The target is the glycine cleavage system H protein.

Target sequence: MSGLKFTEDHEWLSMESDEIGVVGITDYAQAQLGDLVFVELPEVGREVSQGEDIGVVESVKTASDIKSPVSGVVVAVNEALSDEPGKVNEDPTGEGWIYKISLSNASEVESLMDDAAYKALTGE

Starting minibinder sequence: SSEEEERRRIIEKIERLLRRMMRVVLNFLRKLEEGGVSEEEVERFFRIMREMYEHLMELLEELYELQ

Here is the predicted structure of the unmutated complex.
């Protein structure tokens, strides 16, 4: 998990390049939710602000909003999740990635939690 | 009023659960028509449906007990 950034809402961000970030939910989040049955993906081309609701993950018992960790424009979504939402459970930081965003304000990444801060939030 | 709020909350949970159940079933049926599903997908489907059914029964029992 080194190099990932996190939010208090349990999203992770991994920078694929200087301008493109990959976003998903953390291992902690998928474990808390249980088996996912649906992922609402954002539309490619959507402009969002940091902290804005951008999608939804639904488990057997509940639904949770996905918030964007940074401001930008959605440039890709993981289409496989429409048919296989369980990939988020199986590999939340890999094959379970949800969308990619082109950052409009790179300095926002500095406001996100590193691994140590996130572990402190979740109680280790 | 408090009992009425709790009853309404349970009904809302049941409605959301039913919508999730329908979506899960329809997605599974679509995958079957498109070329079938893996053994792992079938096992996951039945596990999820059992969990949803059990949760539905729990909610219905809670609702009945508030009558």
């Amino acid at each position: 998990m080194s190099g990932l950034k996190f939010t208090e809402d349990h999203e992770w961000l991994s920078m694929e390049s200087d301008e493109i970030g990959v976003v998903g939910i953390t291992d902690y989040a998928q474990a808390q939710l249980g088996d996912l049955v649906f992922v609402e993906l954002p539309e490619v081309g959507r402009e969002v602000s940091q902290g804005e609701d951008i999608g939804v993950v639904e488990s057997v018992k509940t639904a949770s909003d996905i918030k964007s960790p940074v401001s930008g424009v959605v440039v890709a979504v993981n289409e496989a999740l429409s048919d296989e939402p369980g990939k988020v459970n199986e590999d939340p930081t890999g094959e379970g990635w949800i969308y990619k965003i082109s950052l409009s304000n790179a300095s926002e990444v500095e406001s996100l939690m590193d691994d140590a801060a996130y572990k402190a939030l979740t109680g280790e | 009023s408090s009992e009425e709020e709790e009853r309404r909350r349970i009904i809302e949970k049941i409605e959301r659960l039913l919508r999730r159940m329908m979506r899960v079933v329809l997605n599974f049926l679509r995958k079957l028509e498109e070329g079938g599903v893996s053994e792992e997908e079938v096992e996951r489907f039945f596990r999820i449906m059992r969990e949803m059914y059990e949760h539905l029964m729990e909610l219905l029992e809670e609702l009945y007990e508030l009558q």

All structures and binding changes described here are computed predictions, not measurements.

The first variant puts tryptophan in place of Arg44, on the binder's second helix. The arginine forms a salt bridge with target Asp35 and hydrogen bonds with the target's Asn89 and Leu36 backbone. Were the binder to take on this replacement, the predicted result would be improved binding. Trp44 gives up the polar contacts and rests against target Pro85, which suggests that a broad ring on the proline is worth more here. This variant becomes the template, the best design so far, on which further replacements are made.

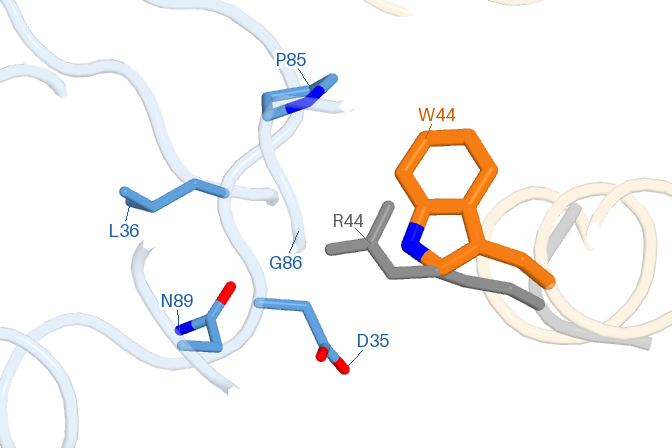
Tryptophan (orange) in place of Arg44 (gray), with target Asp35, Leu36, Pro85, Gly86 and Asn89 in blue. These views use one predicted model apiece and draw its polar contacts as dashes; the text counts only contacts that most of the models share.

Tryptophan in place of Arg47, one turn along the same helix, changes a residue that forms a salt bridge with target Asp35. The replacement is predicted to impair binding severely. The binder can no longer be placed on the target with confidence, so loss of the charge pair is only a plausible cause. The template keeps Arg47.

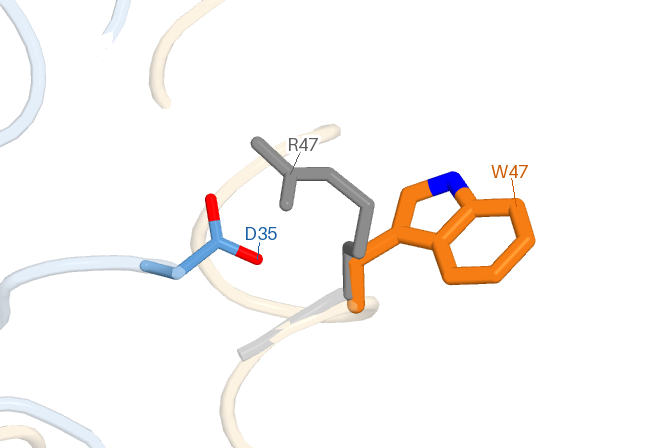
Tryptophan in place of Arg47, laid onto the template's pose, with target Asp35.

Tyrosine in place of Arg47 exchanges the same partner of target Asp35 for a smaller ring bearing a hydroxyl. The prediction classes this variant as affinity-reducing, and it is set aside. Again no reliable bound arrangement emerges. Neither aromatic residue supplies a positive charge, which is probably what the aspartate favors at this position.

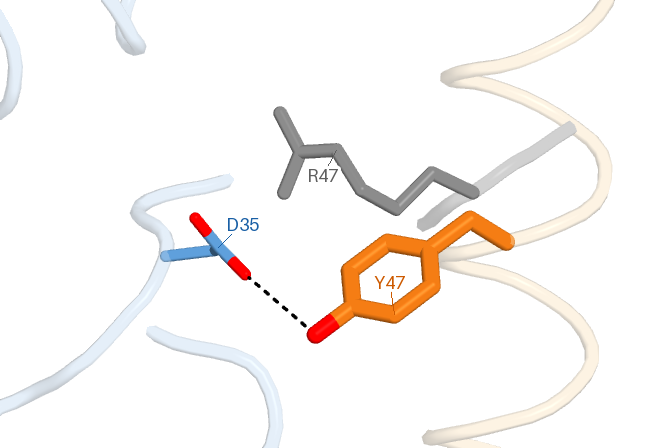
Tyrosine in place of Arg47, with target Asp35.

Farther along the second helix, tyrosine in place of His55 alters a side chain that lies against target Lys61. For this variant, binding is expected to be much stronger than the template's. Tyr55 keeps that contact and also reaches target Val60, so the larger ring likely covers more of the nonpolar surface offered by the valine and the lysine's carbon chain. Tyr55 joins Trp44 in the template.

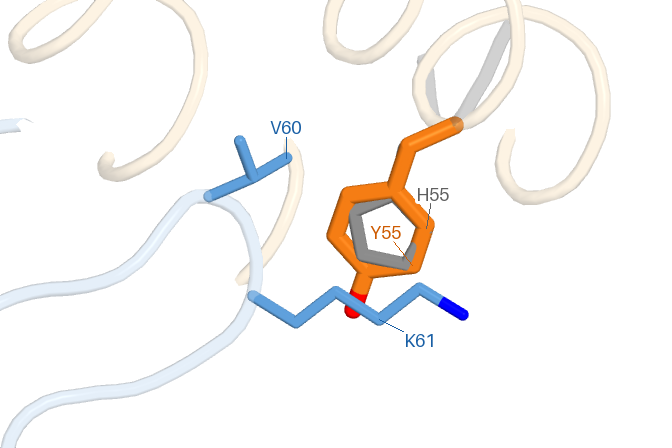
Tyrosine in place of His55, with target Val60 and Lys61.

Serine in place of Glu40 shortens a residue near the start of the second helix that has no persistent contact with the target. With this replacement, modelled binding holds about steady. The serine makes no lasting contact either, consistent with a position outside the interface, and Glu40 stays.

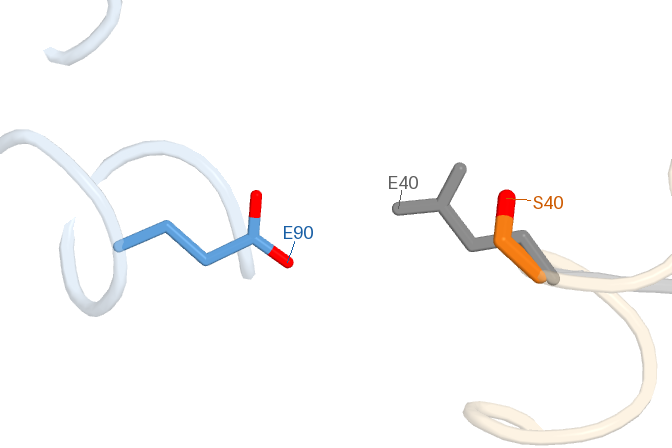
Serine in place of Glu40, with target Glu90.

Isoleucine in place of Met52 changes a second-helix residue that, in the current template, touches target Val37 and Val60. This binder outperforms the template in predicted binding. Ile52 touches only Val60, so added contacts do not explain the gain, although a stiffer, branched side chain may lose less freedom on binding. The replacement is carried forward.

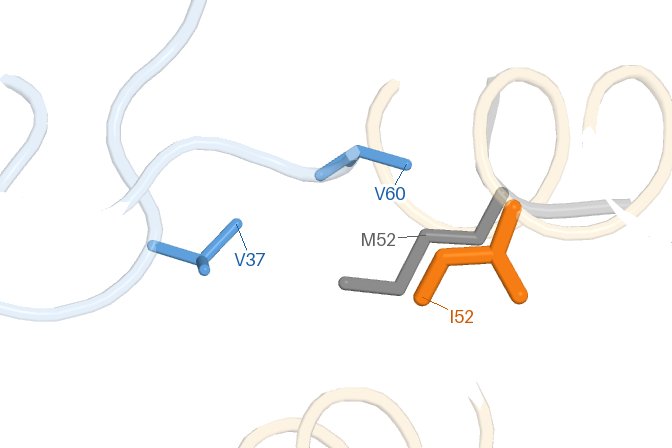
Isoleucine in place of Met52, with target Val37 and Val60.

Phenylalanine in place of Tyr55 removes the hydroxyl from the ring that sits on target Val60 and Lys61. Were the binder to adopt it, predicted binding would be essentially unchanged. Phe55 keeps both contacts, implying that the ring matters more than the hydroxyl. The template retains tyrosine.

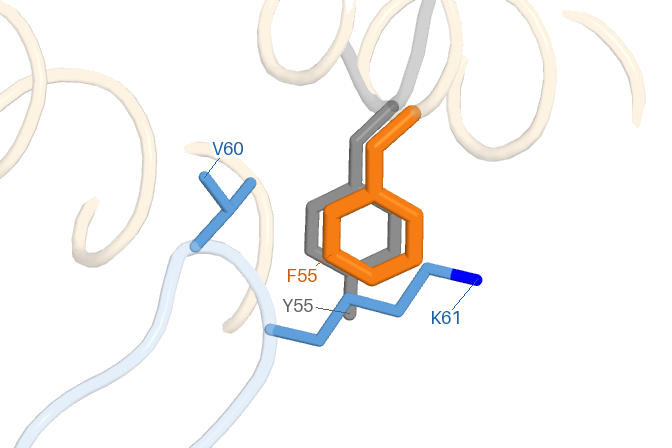
Phenylalanine in place of Tyr55, with target Val60 and Lys61.

Methionine in place of Trp44 puts a flexible chain where the indole meets target Pro85. The replacement impairs computed binding, and Trp44 is kept. Met44 loses the proline contact and only grazes target Asp35 and Glu90. Of the three residues tried here, only tryptophan settles against the proline, so its flat face seems to count for more than nonpolar character alone.

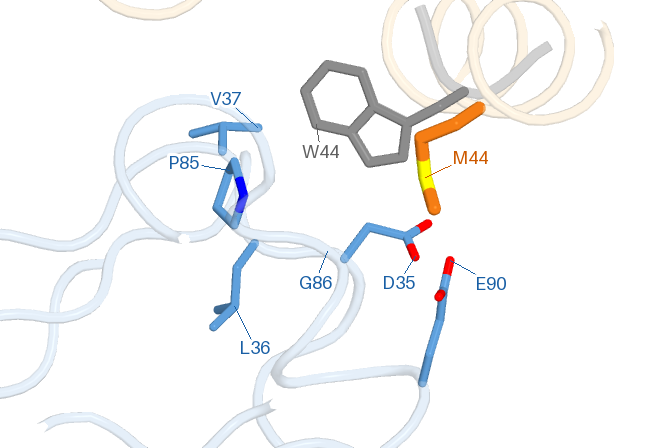
Methionine in place of Trp44, with target residues including Asp35, Pro85 and Glu90.

Tyrosine in place of Glu51, on the second helix, removes a carboxylate that lies against target Asp35 despite their like charges. This variant is classed as strongly affinity-reducing in the prediction and is dropped. Tyr51 leans on target Val60, while binder Tyr55 loses its contact with that valine and binder Trp44 gains one with target Val37. The new ring may displace Tyr55 from Val60, at a cost exceeding any relief of repulsion.

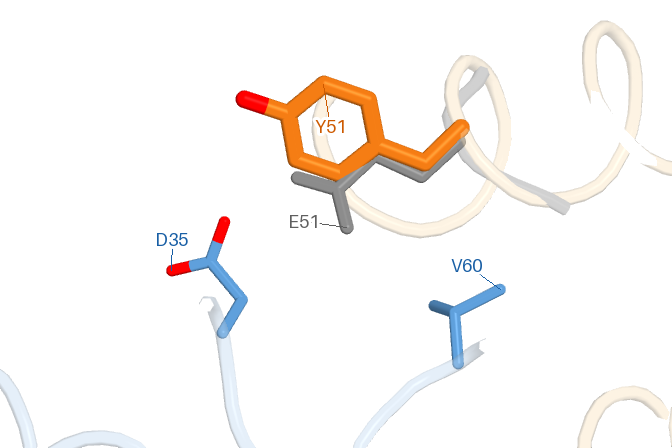
Tyrosine in place of Glu51, with target Asp35 and Val60.

On the first helix, glutamine in place of Arg23 changes a residue that lies on target Phe38 and forms a salt bridge with target Glu58. Binding is expected to be weaker than the template's, so Arg23 stays. Gln23 still touches Phe38 but loses the bridge. Binder Arg20 also gains contact with Phe38, giving up target Thr62 and its hydrogen bond to the target's Val60 backbone. These losses appear to outweigh a new salt bridge between the binder's own Glu58 and target Lys61.

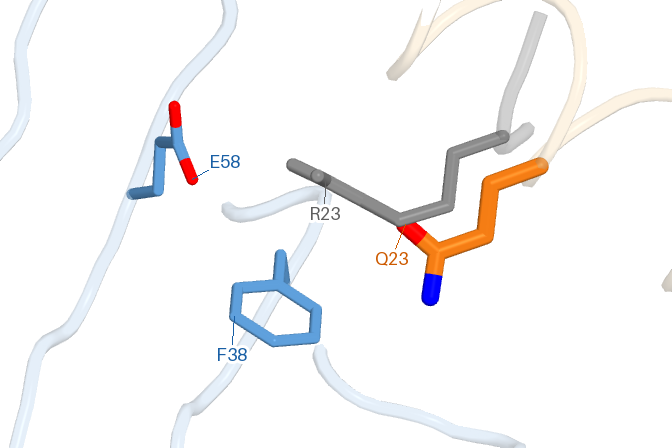
Glutamine in place of Arg23, with target Phe38 and Glu58.

Tyrosine in place of Arg23 sets a ring where the arginine meets target Phe38 and Glu58. Once it is introduced, modelled binding stays about level. Tyr23 keeps the Phe38 contact and hydrogen bonds to the backbone of target Ser82, which may compensate for the missing salt bridge. The template is unchanged.

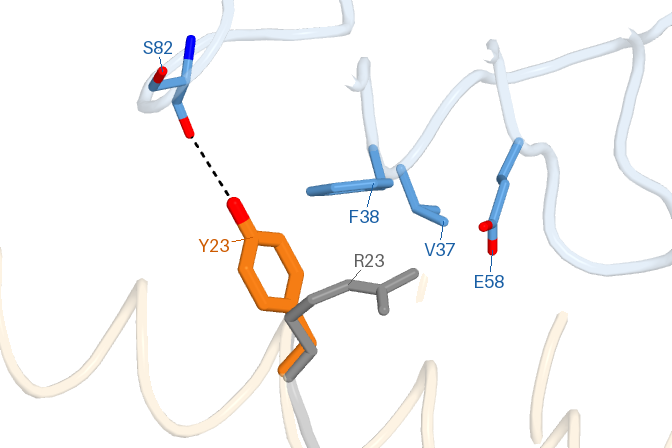
Tyrosine in place of Arg23, with target Val37, Phe38, Glu58 and Ser82.

Aspartate in place of Tyr55 puts a short acidic side chain where the ring covers target Val60 and Lys61. This binder falls far below the template in predicted binding, and Tyr55 stays. Its position on the target is too uncertain for contacts to be read, but a negative charge near the lysine appears to be no substitute for the ring's packing.

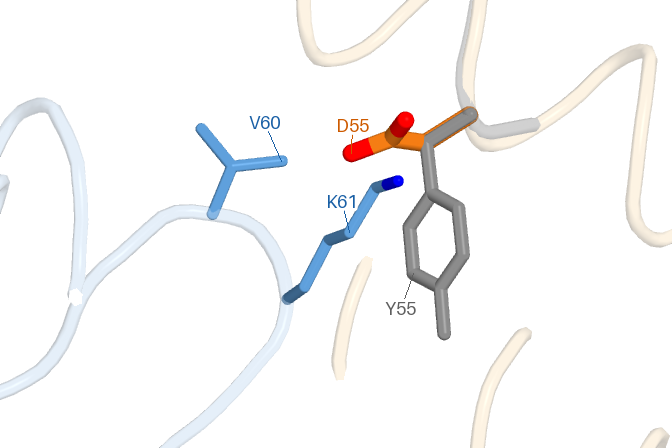
Aspartate in place of Tyr55, laid onto the template's pose, with target Val60 and Lys61.

Glutamine in place of Glu51 neutralizes the side chain beside target Asp35 while preserving its size. Were the binder to take it on, predicted binding would stay about the same, so the template keeps Glu51. Gln51 hydrogen bonds to Asp35, and binder Arg20 gains packing against target Val60. The lack of a clear gain suggests that the like charges cost little to begin with.

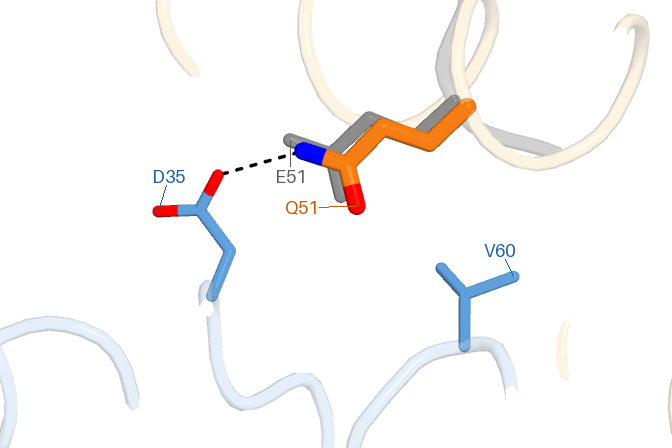
Glutamine in place of Glu51, with target Asp35 and Val60.

Glutamate in place of Arg23 reverses the charge of the residue that meets target Phe38 and Glu58. The replacement impairs modelled binding and is not kept. Glu23 has no lasting target contact, probably because target Glu58 repels it. Binder Arg20 and Val24 also lose touch with target Thr62 and Val37, respectively. New contacts from binder Asn27, Arg47 and Glu58 to target Asp83, Asp35 and Lys61, in that order, apparently do not make up the difference.

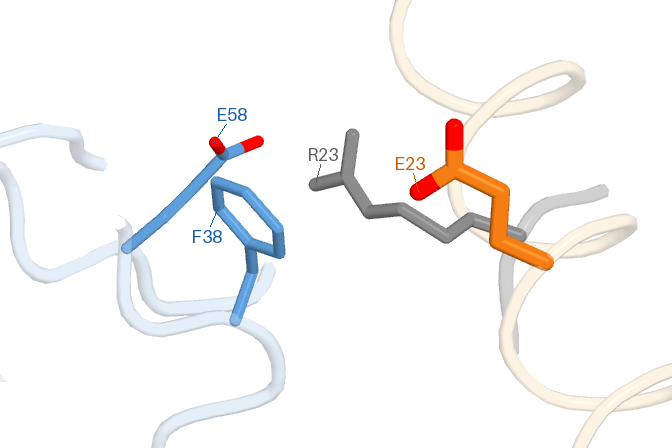
Glutamate in place of Arg23, with target Phe38 and Glu58.

Histidine in place of Glu51 brings a small polar ring to the position that lies against target Asp35. The prediction classes this variant as affinity-reducing, and Glu51 remains. His51 only brushes target Asp35 and Val60. Both rings tried here fare worse than glutamate or glutamine, suggesting that a flexible polar chain fits better beside the aspartate.

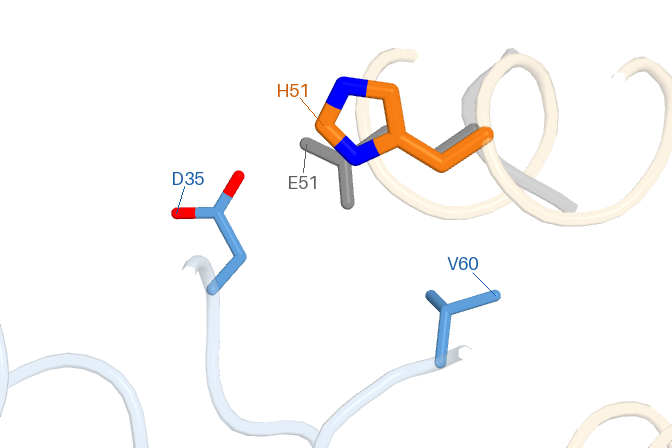
Histidine in place of Glu51, with target Asp35 and Val60.

Glutamate in place of Met57 adds a charge at a second-helix position with no sustained target contact. Binding is expected to be on par with the template's. Glu57 does not engage the target either, which likely explains the indifference, and the template keeps methionine.

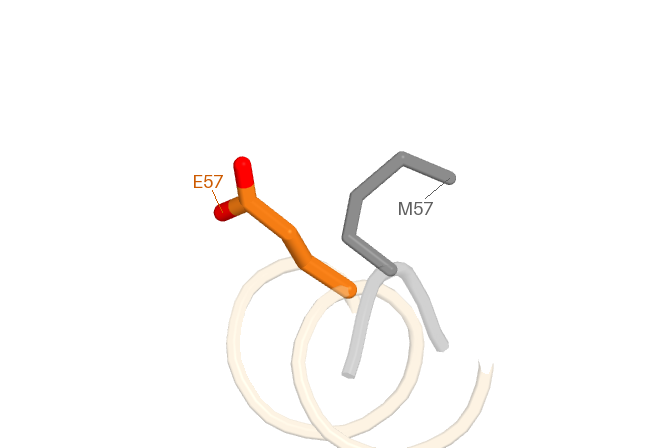
Glutamate in place of Met57, with no target residue close enough to be drawn.

Tyrosine in place of Lys31, near the end of the first helix, changes a residue that rests on target Asp83 and hydrogen bonds to its backbone. Introducing it gives much looser predicted binding, and Lys31 is retained. Tyr31 makes the same kinds of contact, so these do not explain the drop. The lysine's positive charge may matter near the acidic target residues Asp83 and Glu84.

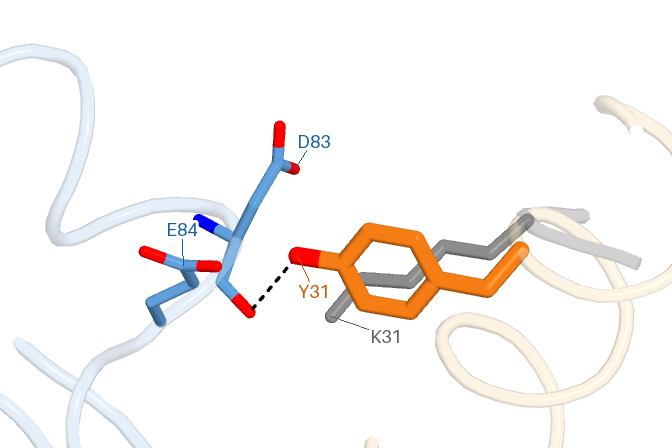
Tyrosine in place of Lys31, with target Asp83 and Glu84.

Tryptophan in place of Leu17 enlarges a first-helix residue that just reaches target Val60. This binder underperforms the template by a wide margin in computed binding and is discarded. Trp17 makes no persistent target contact, although binder Arg20 gains packing against Val60 and binder Glu58 pairs with target Lys61. The contacts leave the size of the loss unexplained; the bulky ring may disturb how the binder's helices fit together.

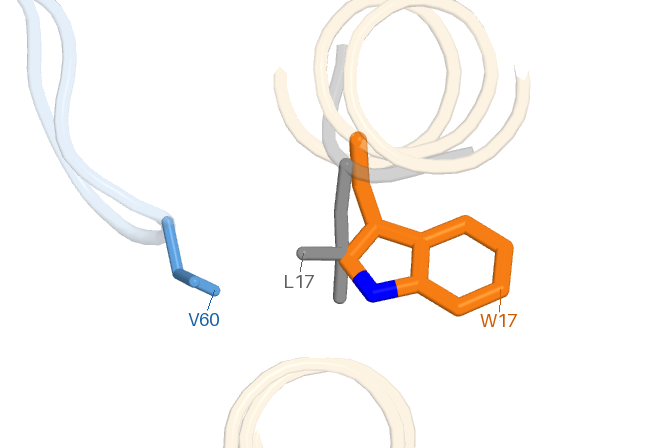
Tryptophan in place of Leu17, with target Val60.

The best design overall carries tryptophan in place of Arg44, isoleucine in place of Met52 and tyrosine in place of His55. It is predicted to bind far better than the starting design, and its interface is modelled with confidence.

Final sequence: SSEEEERRRIIEKIERLLRRMMRVVLNFLRKLEEGGVSEEEVEWFFRIMREIYEYLMELLEELYELQ

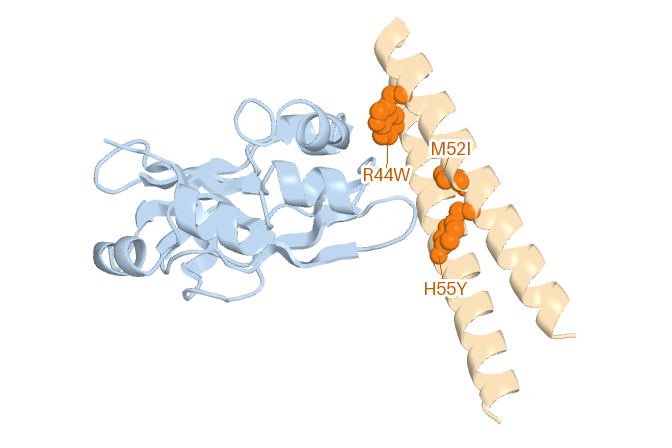
The whole final complex, with the target in pale blue, the binder in pale orange, and binder Trp44, Ile52 and Tyr55 as orange spheres.

Against this target, the predictions favor nonpolar packing flanked by positive charges. On the binder's second helix, they prefer tryptophan at 44 against target Pro85, isoleucine at 52 against target Val60, and tyrosine or phenylalanine at 55 across target Val60 and Lys61. Binder Val24 and Ile48 cover target Val37, though neither is varied here.

Around that packing, the predictions favor binder Arg47 beside target Asp35 and binder Lys31 beside target Asp83. Position 23 does best with a side chain that both lies on target Phe38 and makes a polar contact, as arginine and tyrosine do, while position 51 suits glutamate or glutamine. Binder Arg20 and Arg30, also unvaried, form salt bridges with target Glu58 and Asp83, respectively.

The replacements predicted to weaken binding, and so best avoided, are aromatic rings at binder positions 17, 31, 47 and 51, glutamine or glutamate at 23, methionine at 44 and aspartate at 55. Those at 40 and 57, which lack lasting target contacts, make little predicted difference.